User: The target is Glutaredoxin 2 from Actinomycetes.

Target sequence: MKATLGITLIGRQGCHLCEEAQNILAGVIARFAAENPLIEYVIDDVDVDSDLELRDKYSDEVPVLLINGQQVAFLKFDADRIYSRLGDFAKN

Starting nanobody: EVQLVESGGGLVQPGGSLRLSCAASGYTSSILSIGWYRQAPGKGREFVAAILLGLPNSYADSVKGRFTISRDNSKNTVYLQMNSLRAEDTAVYYCAAITYGGGFKRYWGQGTQVTVSS

In silico complex, binder last:
Amino acid sequence: MKATLGITLIGRQGCHLCEEAQNILAGVIARFAAENPLIEYVIDDVDVDSDLELRDKYSDEVPVLLINGQQVAFLKFDADRIYSRLGDFAKN
Amino acid sequence: EVQLVESGGGLVQPGGSLRLSCAASGYTSSILSIGWYRQAPGKGREFVAAILLGLPNSYADSVKGRFTISRDNSKNTVYLQMNSLRAEDTAVYYCAAITYGGGFKRYWGQGTQVTVSS
Repeated sequence: MKATLGITLIGRQGCHLCEEAQNILAGVIARFAAENPLIEYVIDDVDVDSDLELRDKYSDEVPVLLINGQQVAFLKFDADRIYSRLGDFAKN
Repeated sequence: EVQLVESGGGLVQPGGSLRLSCAASGYTSSILSIGWYRQAPGKGREFVAAILLGLPNSYADSVKGRFTISRDNSKNTVYLQMNSLRAEDTAVYYCAAITYGGGFKRYWGQGTQVTVSS
């Protein structure tokens, strides 16, 4: 069985919280992907201002993290919680 | 392209020690992790240990306290010191790297055999 994790970070240029979230997420992905070599990863960074629909949905919440299309974190990221949620999605 | 070459495998008795080396070469932008994996016959490849950029080294529960991963930056080489070896450690050991410059990519070496047997 081969699980696929889609990981999407929605952010805005020049946003301090978004930069902090990106650093936290990079570390979590580095650890999780190293520890889980049989999972496929699709990782996207998305500018909230690049699409009207994204702006309408997420503009007040950036940074936003989606795993397999489901919002799992916004504004302030917690590395341990995100790591745990990656594990949850990998089991499904 | 990142190229990884493992060496140091062989036959060793239970309780013995062995040190694996992984020489990394090629043009790379950003390495998120470099580490060791193993695959026993009929099983999937499993994580053993990794050096993570900006984070403490990570180890599989089954090897904690027995295996140590380290890096020689001057030689661009990663080592796996394996102590207190057991029969269940028998596998082909692979070096792998994860990069994030120009997208997420994983690179594998060709592997080196470790056999722990009386």

Reply: All structures and binding outcomes here are computed predictions, not measurements.

User: The first candidate is L55T/S58K/F104L. Binder L55 touches target G27, S58 hydrogen-bonds to target E35, and F104 rests on target A33, Y41 and I43. Worth it?

Reply: Probably not; binding is predicted to fall sharply, and no reliable pose emerges. Losing a hydrogen bond and an aromatic ring could both hurt, but the three mutations' effects cannot be separated.

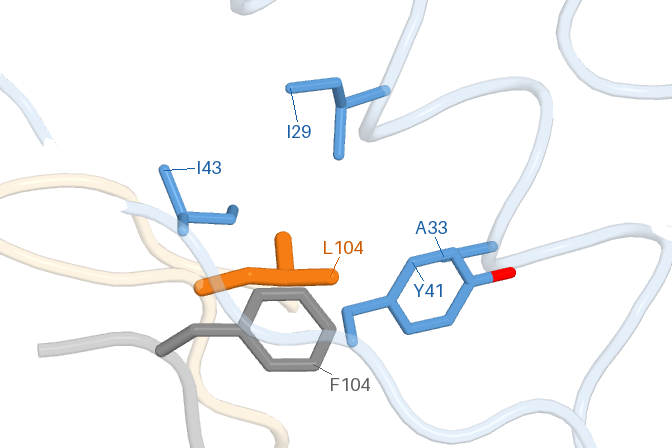
Binder F104L is shown near target I29, A33, Y41 and I43, with the old side chain gray, the new one orange and target residues blue. The close-ups each come from a single predicted structure, whose polar contacts are dashed; some don't hold up in repeat predictions, and the text doesn't count them.

User: Binder S33 grazes target A30 and A34, while Y100 touches target I43 and hydrogen-bonds to target D45. Would you expect S33A/Y100I to loosen the hold?

Reply: No, the predicted hold tightens, and this becomes the parent sequence. Binder A33 stays marginal, while I100 settles against target I29. An aliphatic side chain may suit that nonpolar patch, though either mutation could be responsible.

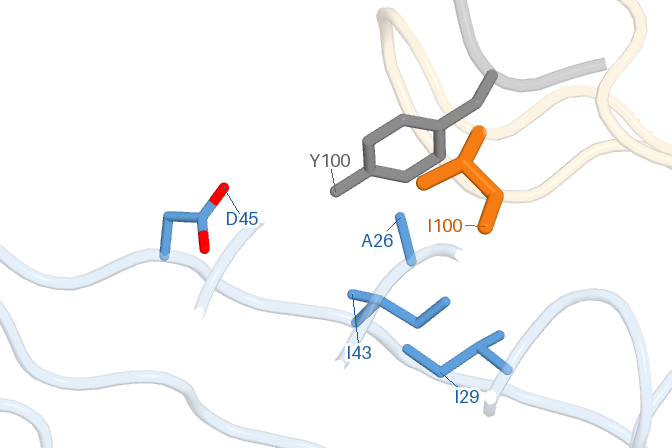
Binder Y100I is shown with target A26, I29, I43 and D45.

User: Binder L52 lies against target R31; binder T99 and G103 make no lasting contact. If we make L52I/T99V/G103E, do we lose affinity?

Reply: No, predicted affinity rises, and all three join the parent sequence. I52 keeps its contact, while V99 and E103 gain none. Binder L55 now reaches target R31, F104 adds target I29, and R106 hydrogen-bonds to the target's I39 backbone. The loops may sit better, but no single mutation earns the credit.

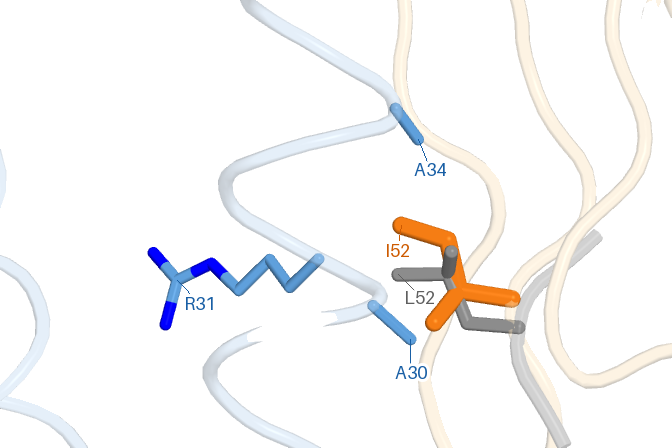
Binder L52I is shown with target A30, R31 and A34.

User: Binder F104 covers target I29, A33, Y41 and I43. Does F104L alone bring stronger binding than the parent sequence?

Reply: No, modelled binding weakens. Leucine retains only target Y41, and binder L32, L55 and R106 also lose contacts. The broad ring probably bridges the target's helix and strand better.

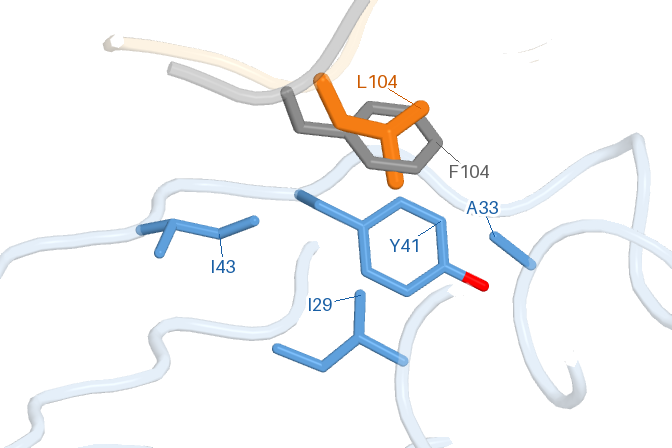
Binder F104L is shown with target I29, A33, Y41 and I43.

User: Binder I52 leans on target R31. If I52Q were built, would it beat the parent sequence?

Reply: Probably not; it is predicted to fall short. Glutamine still meets target R31, and binder L32 and I100 even gain contacts, so the contacts don't explain the decline.

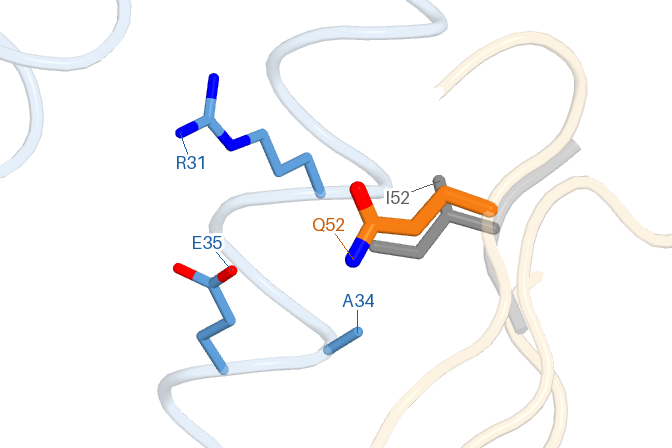
Binder I52Q is shown with target R31, A34 and E35.

User: Binder R106 hydrogen-bonds to the backbone of target A33 and I39 and touches target P37. I'm thinking about R106W. Worth it?

Reply: Probably not; a large drop in binding is predicted. Tryptophan lies against target A33 and P37 without either hydrogen bond, and binder L32 and F104 lose contacts. Arginine's flexible reach and multiple donors likely suit these backbone carbonyls.

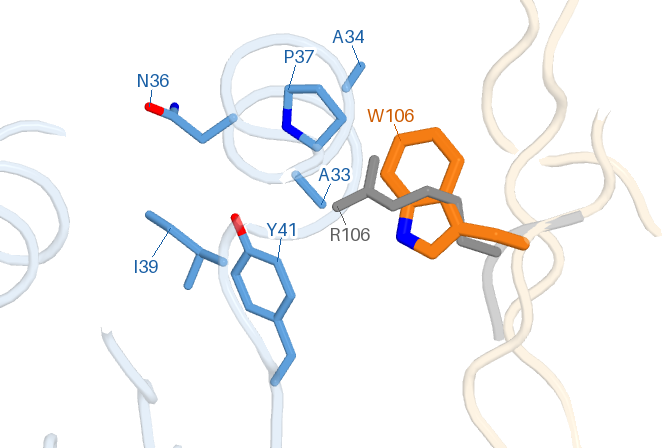
Binder R106W is shown with target A33, A34, N36, P37, I39 and Y41.

User: Would you expect R106F, replacing that same backbone-binding arginine, to loosen the hold?

Reply: Yes, the predicted hold loosens greatly, with no dependable pose. Phenylalanine's side chain cannot donate hydrogen bonds, which plausibly contributes.

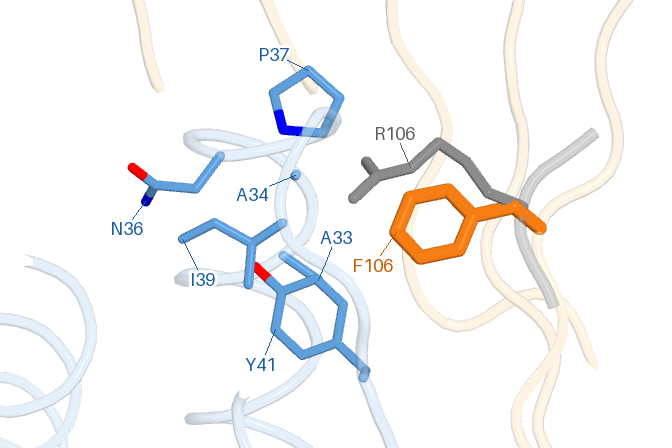
Binder R106F is shown with target A33, A34, N36, P37, I39 and Y41.

User: Binder L55 touches target R31. If we make L55E, do we lose affinity?

Reply: No, predicted affinity is about the same. Glutamate still rests against target R31, but the opposite charges bring no evident benefit, perhaps because water competes for them. The parent sequence keeps leucine.

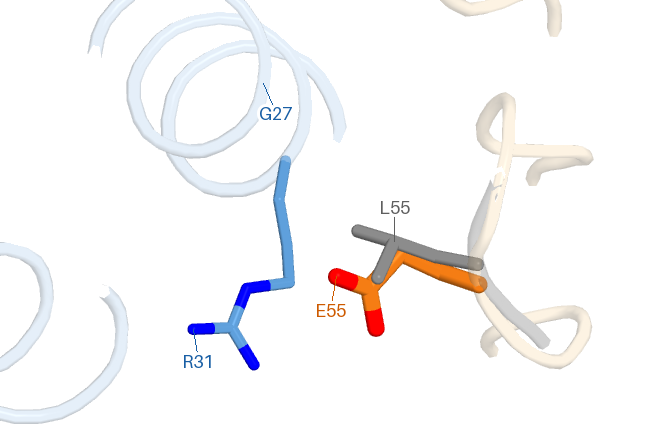
Binder L55E is shown with target G27 and R31.

User: Binder I100 now touches target I29 and I43. Does I100F strengthen binding?

Reply: No, computed binding weakens. The ring keeps only target I43, while binder F104 loses target I29 and binder L32 loses target A30. Like the original tyrosine, it may fit the helix less well than isoleucine.

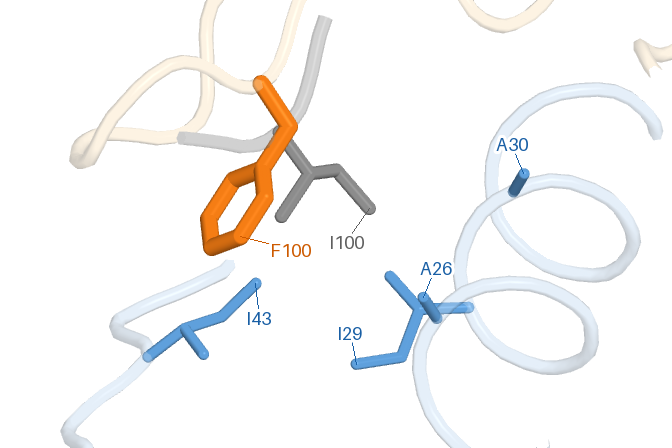
Binder I100F is shown with target A26, I29, A30 and I43.

User: Binder L32 touches target A30, I98 covers target A33 and A34, and R106 bonds to the target backbone. Would an L32Y/I98L/R106I candidate beat the parent sequence?

Reply: Probably not; it is predicted to fall far short, without a trustworthy pose. Removing the arginine is a plausible cause, though the other mutations may contribute.

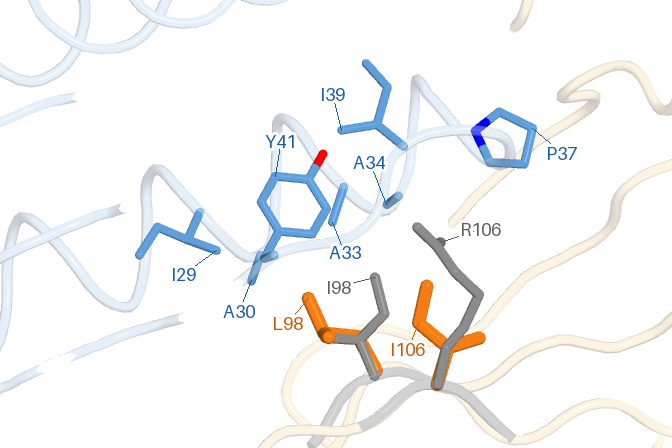
Binder R106I and I98L are laid onto the parent sequence's pose, with target I29, A30, A33, A34, P37, I39 and Y41.

User: I98G/R106I replaces two binder residues that meet the target around A33. Is it worth making?

Reply: Probably not; binding is predicted to fall steeply, and the pose is uncertain. Glycine offers no side chain to cover the target's alanines, which may compound the loss of arginine's hydrogen bonds.

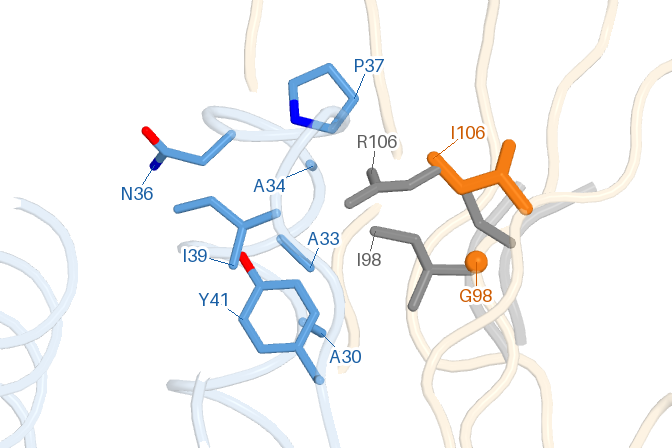
Binder R106I and I98G are shown with target A30, A33, A34, N36, P37, I39 and Y41.

User: Would F104I, replacing the ring over target I29, A33, Y41 and I43, loosen the hold?

Reply: Yes, the modelled hold is far looser. Isoleucine touches all the same residues, while binder L55 gains target G27 and binder L32 loses target A30. That hardly explains so large a drop; the ring's flat shape may matter.

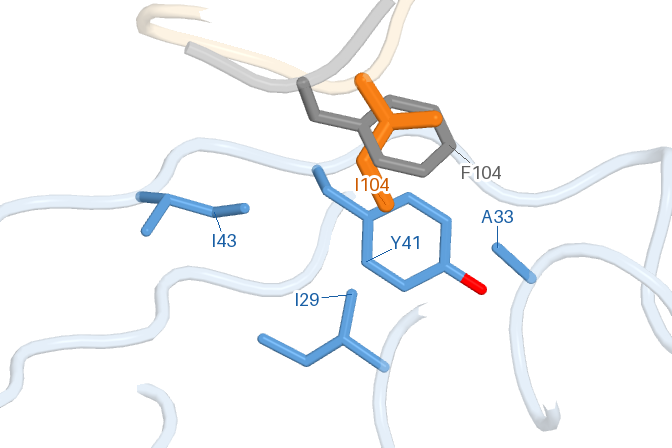
Binder F104I is shown with target I29, A33, Y41 and I43.

User: Binder L55 meets target R31, and I100 meets target I29 and I43. If we make L55Q/I100N, do we lose affinity?

Reply: Yes, predicted affinity falls. Q55 only brushes target G27 and R31, N100 has no stable contact, and binder L32 and R106 lose contacts too. Asparagine probably suits the nonpolar patch poorly, though its effect isn't isolated.

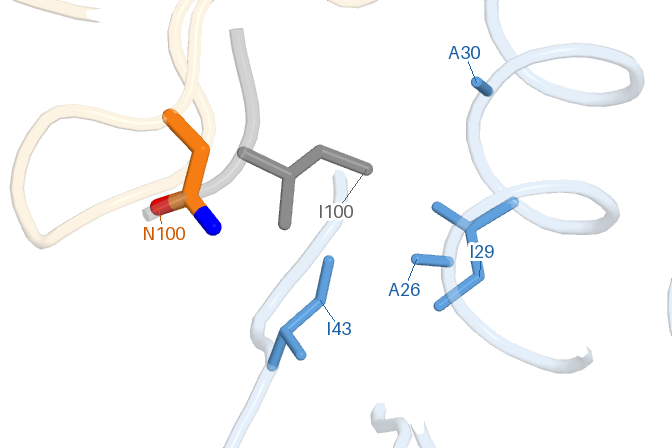
Binder I100N is shown with target A26, I29, A30 and I43.

User: Binder I98, I100 and R106 together contact target I29, A33, A34, P37, I39 and I43. Does I98L/I100S/R106T bring stronger binding?

Reply: No, predicted binding is much weaker. L98 keeps only target A33, S100 disengages, and T106 skims target P37. The shorter side chains at 100 and 106 likely cannot reach their former partners well.

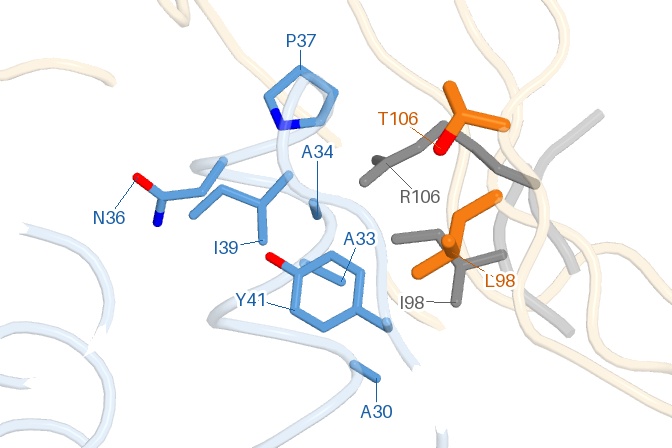
Binder R106T and I98L are shown with target A30, A33, A34, N36, P37, I39 and Y41.

User: Binder L32 rests on target A30. Assuming L32N were built, would it beat the parent sequence?

Reply: Most likely, yes; predicted binding improves, and L32N joins the parent sequence. Asparagine scarcely touches target A30, which binder I100 now contacts. The smaller residue may leave I100 room to settle against the helix.

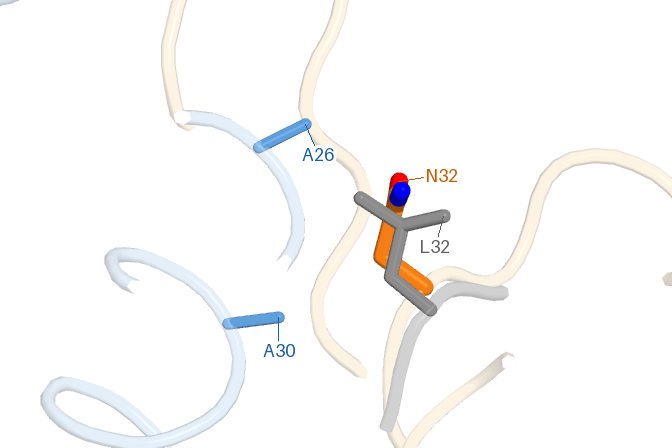
Binder L32N is shown with target A26 and A30.

User: I'm considering F104L/R106W, replacing the ring across the target's helix and strand and the arginine bonded to its backbone. Worth it?

Reply: Probably not; a large loss of binding is predicted. The pose changes, with L104 on target I29 and I43 and W106 on target A33. Altering both anchors may let the binder shift.

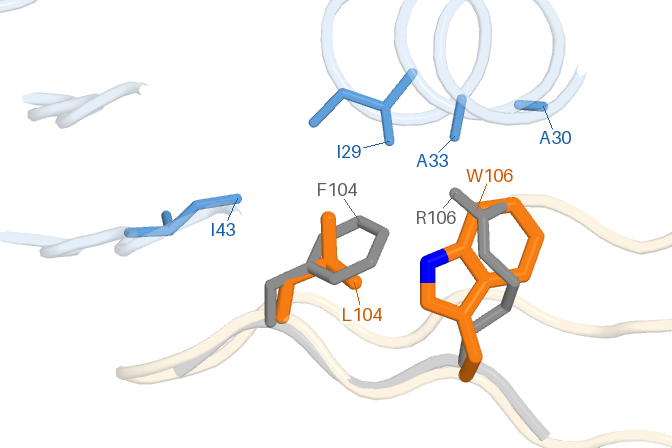
Binder R106W and F104L are shown with target I29, A30, A33 and I43, with the old binder laid onto the new pose.

User: Binder N32 grazes target A30, and F104 spans target I29, A33, Y41 and I43. Would N32Q/F104L loosen the hold?

Reply: Yes, it is predicted to loosen. Q32 stays marginal, and L104 loses target I29 and I43. Binder R106 gains a bond to the target's N36 backbone, but binder L55 leaves target R31. Losing the ring is the likely cause, since F104L also hurts alone.

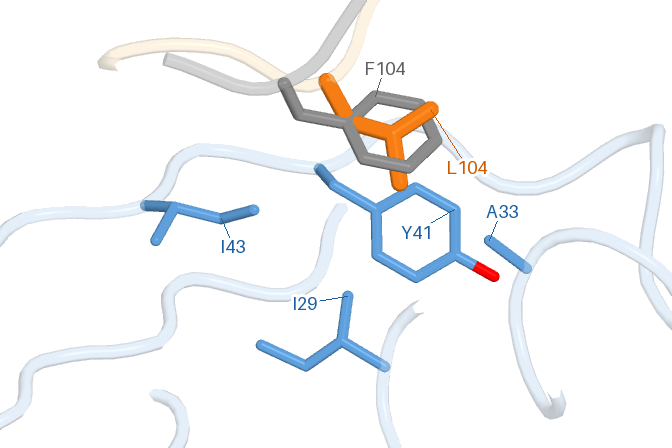
Binder F104L is shown with target I29, A33, Y41 and I43.

User: Binder L53 has no persistent contact, while F104 bridges the target's helix and strand and R106 bonds to its backbone. If we make L53R/F104L/R106W, do we lose affinity?

Reply: No, predicted affinity is roughly kept, and the parent sequence stays. L104 touches target Y41 and I43, W106 touches target A33 and P37, and binder W108 loses target P37. L53R appears to offset the otherwise damaging pair, but R53 makes no stable contact that would explain how.

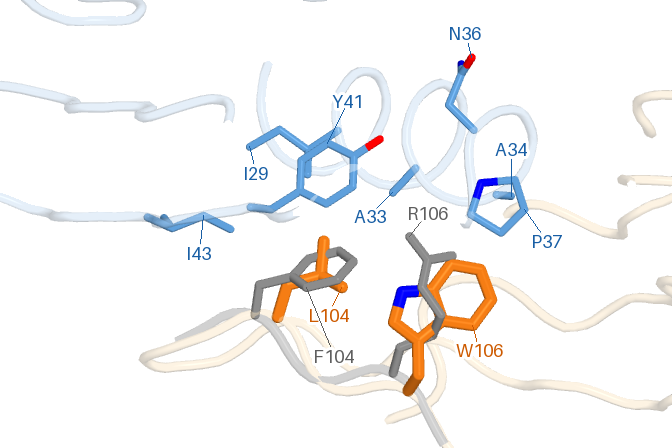
Binder F104L and R106W are shown with target I29, A33, A34, N36, P37, Y41 and I43.

User: Which candidate is best overall?

Reply: The one carrying L32N/S33A/L52I/T99V/Y100I/G103E. It is predicted to bind far better than the start, with a confidently modelled interface.

Final sequence: EVQLVESGGGLVQPGGSLRLSCAASGYTSSINAIGWYRQAPGKGREFVAAIILGLPNSYADSVKGRFTISRDNSKNTVYLQMNSLRAEDTAVYYCAAIVIGGEFKRYWGQGTQVTVSS

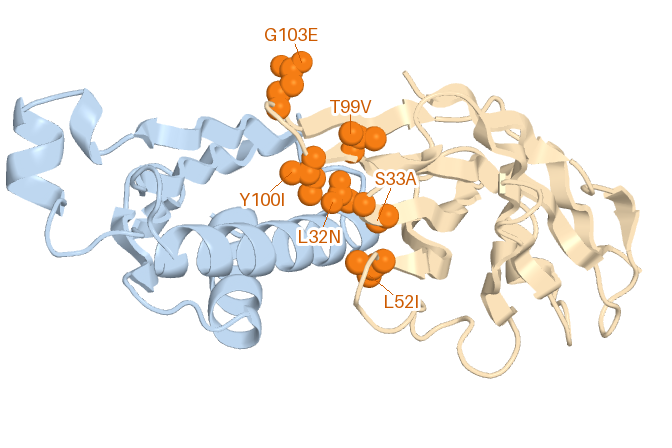
The final complex shows the target in pale blue and the binder in pale orange, with side chains that differ from the start as orange spheres.

User: What does this target want from a binder?

Reply: The predictions favor nonpolar cover for its helix and neighboring strand, plus hydrogen bonds to its backbone. In the binder, that means phenylalanine at 104 across target I29, A33, Y41 and I43, arginine at 106 bonding to target A33 and I39, and isoleucine at 100 on target I29 and A30. They also favor isoleucine over glutamine at 52, beside target R31, and asparagine over leucine at 32.

Binder Y37, F47, I98 and W108 supply nonpolar surface around target A34 and P37, and binder S58 hydrogen-bonds to target E35, though none is varied alone. Binder position 55 tolerates glutamate.

The predictions disfavor aromatic or small polar residues at 100, aliphatic residues at 104, and replacing arginine at 106. Only the candidate with L53R absorbs losses at 104 and 106 without a predicted cost.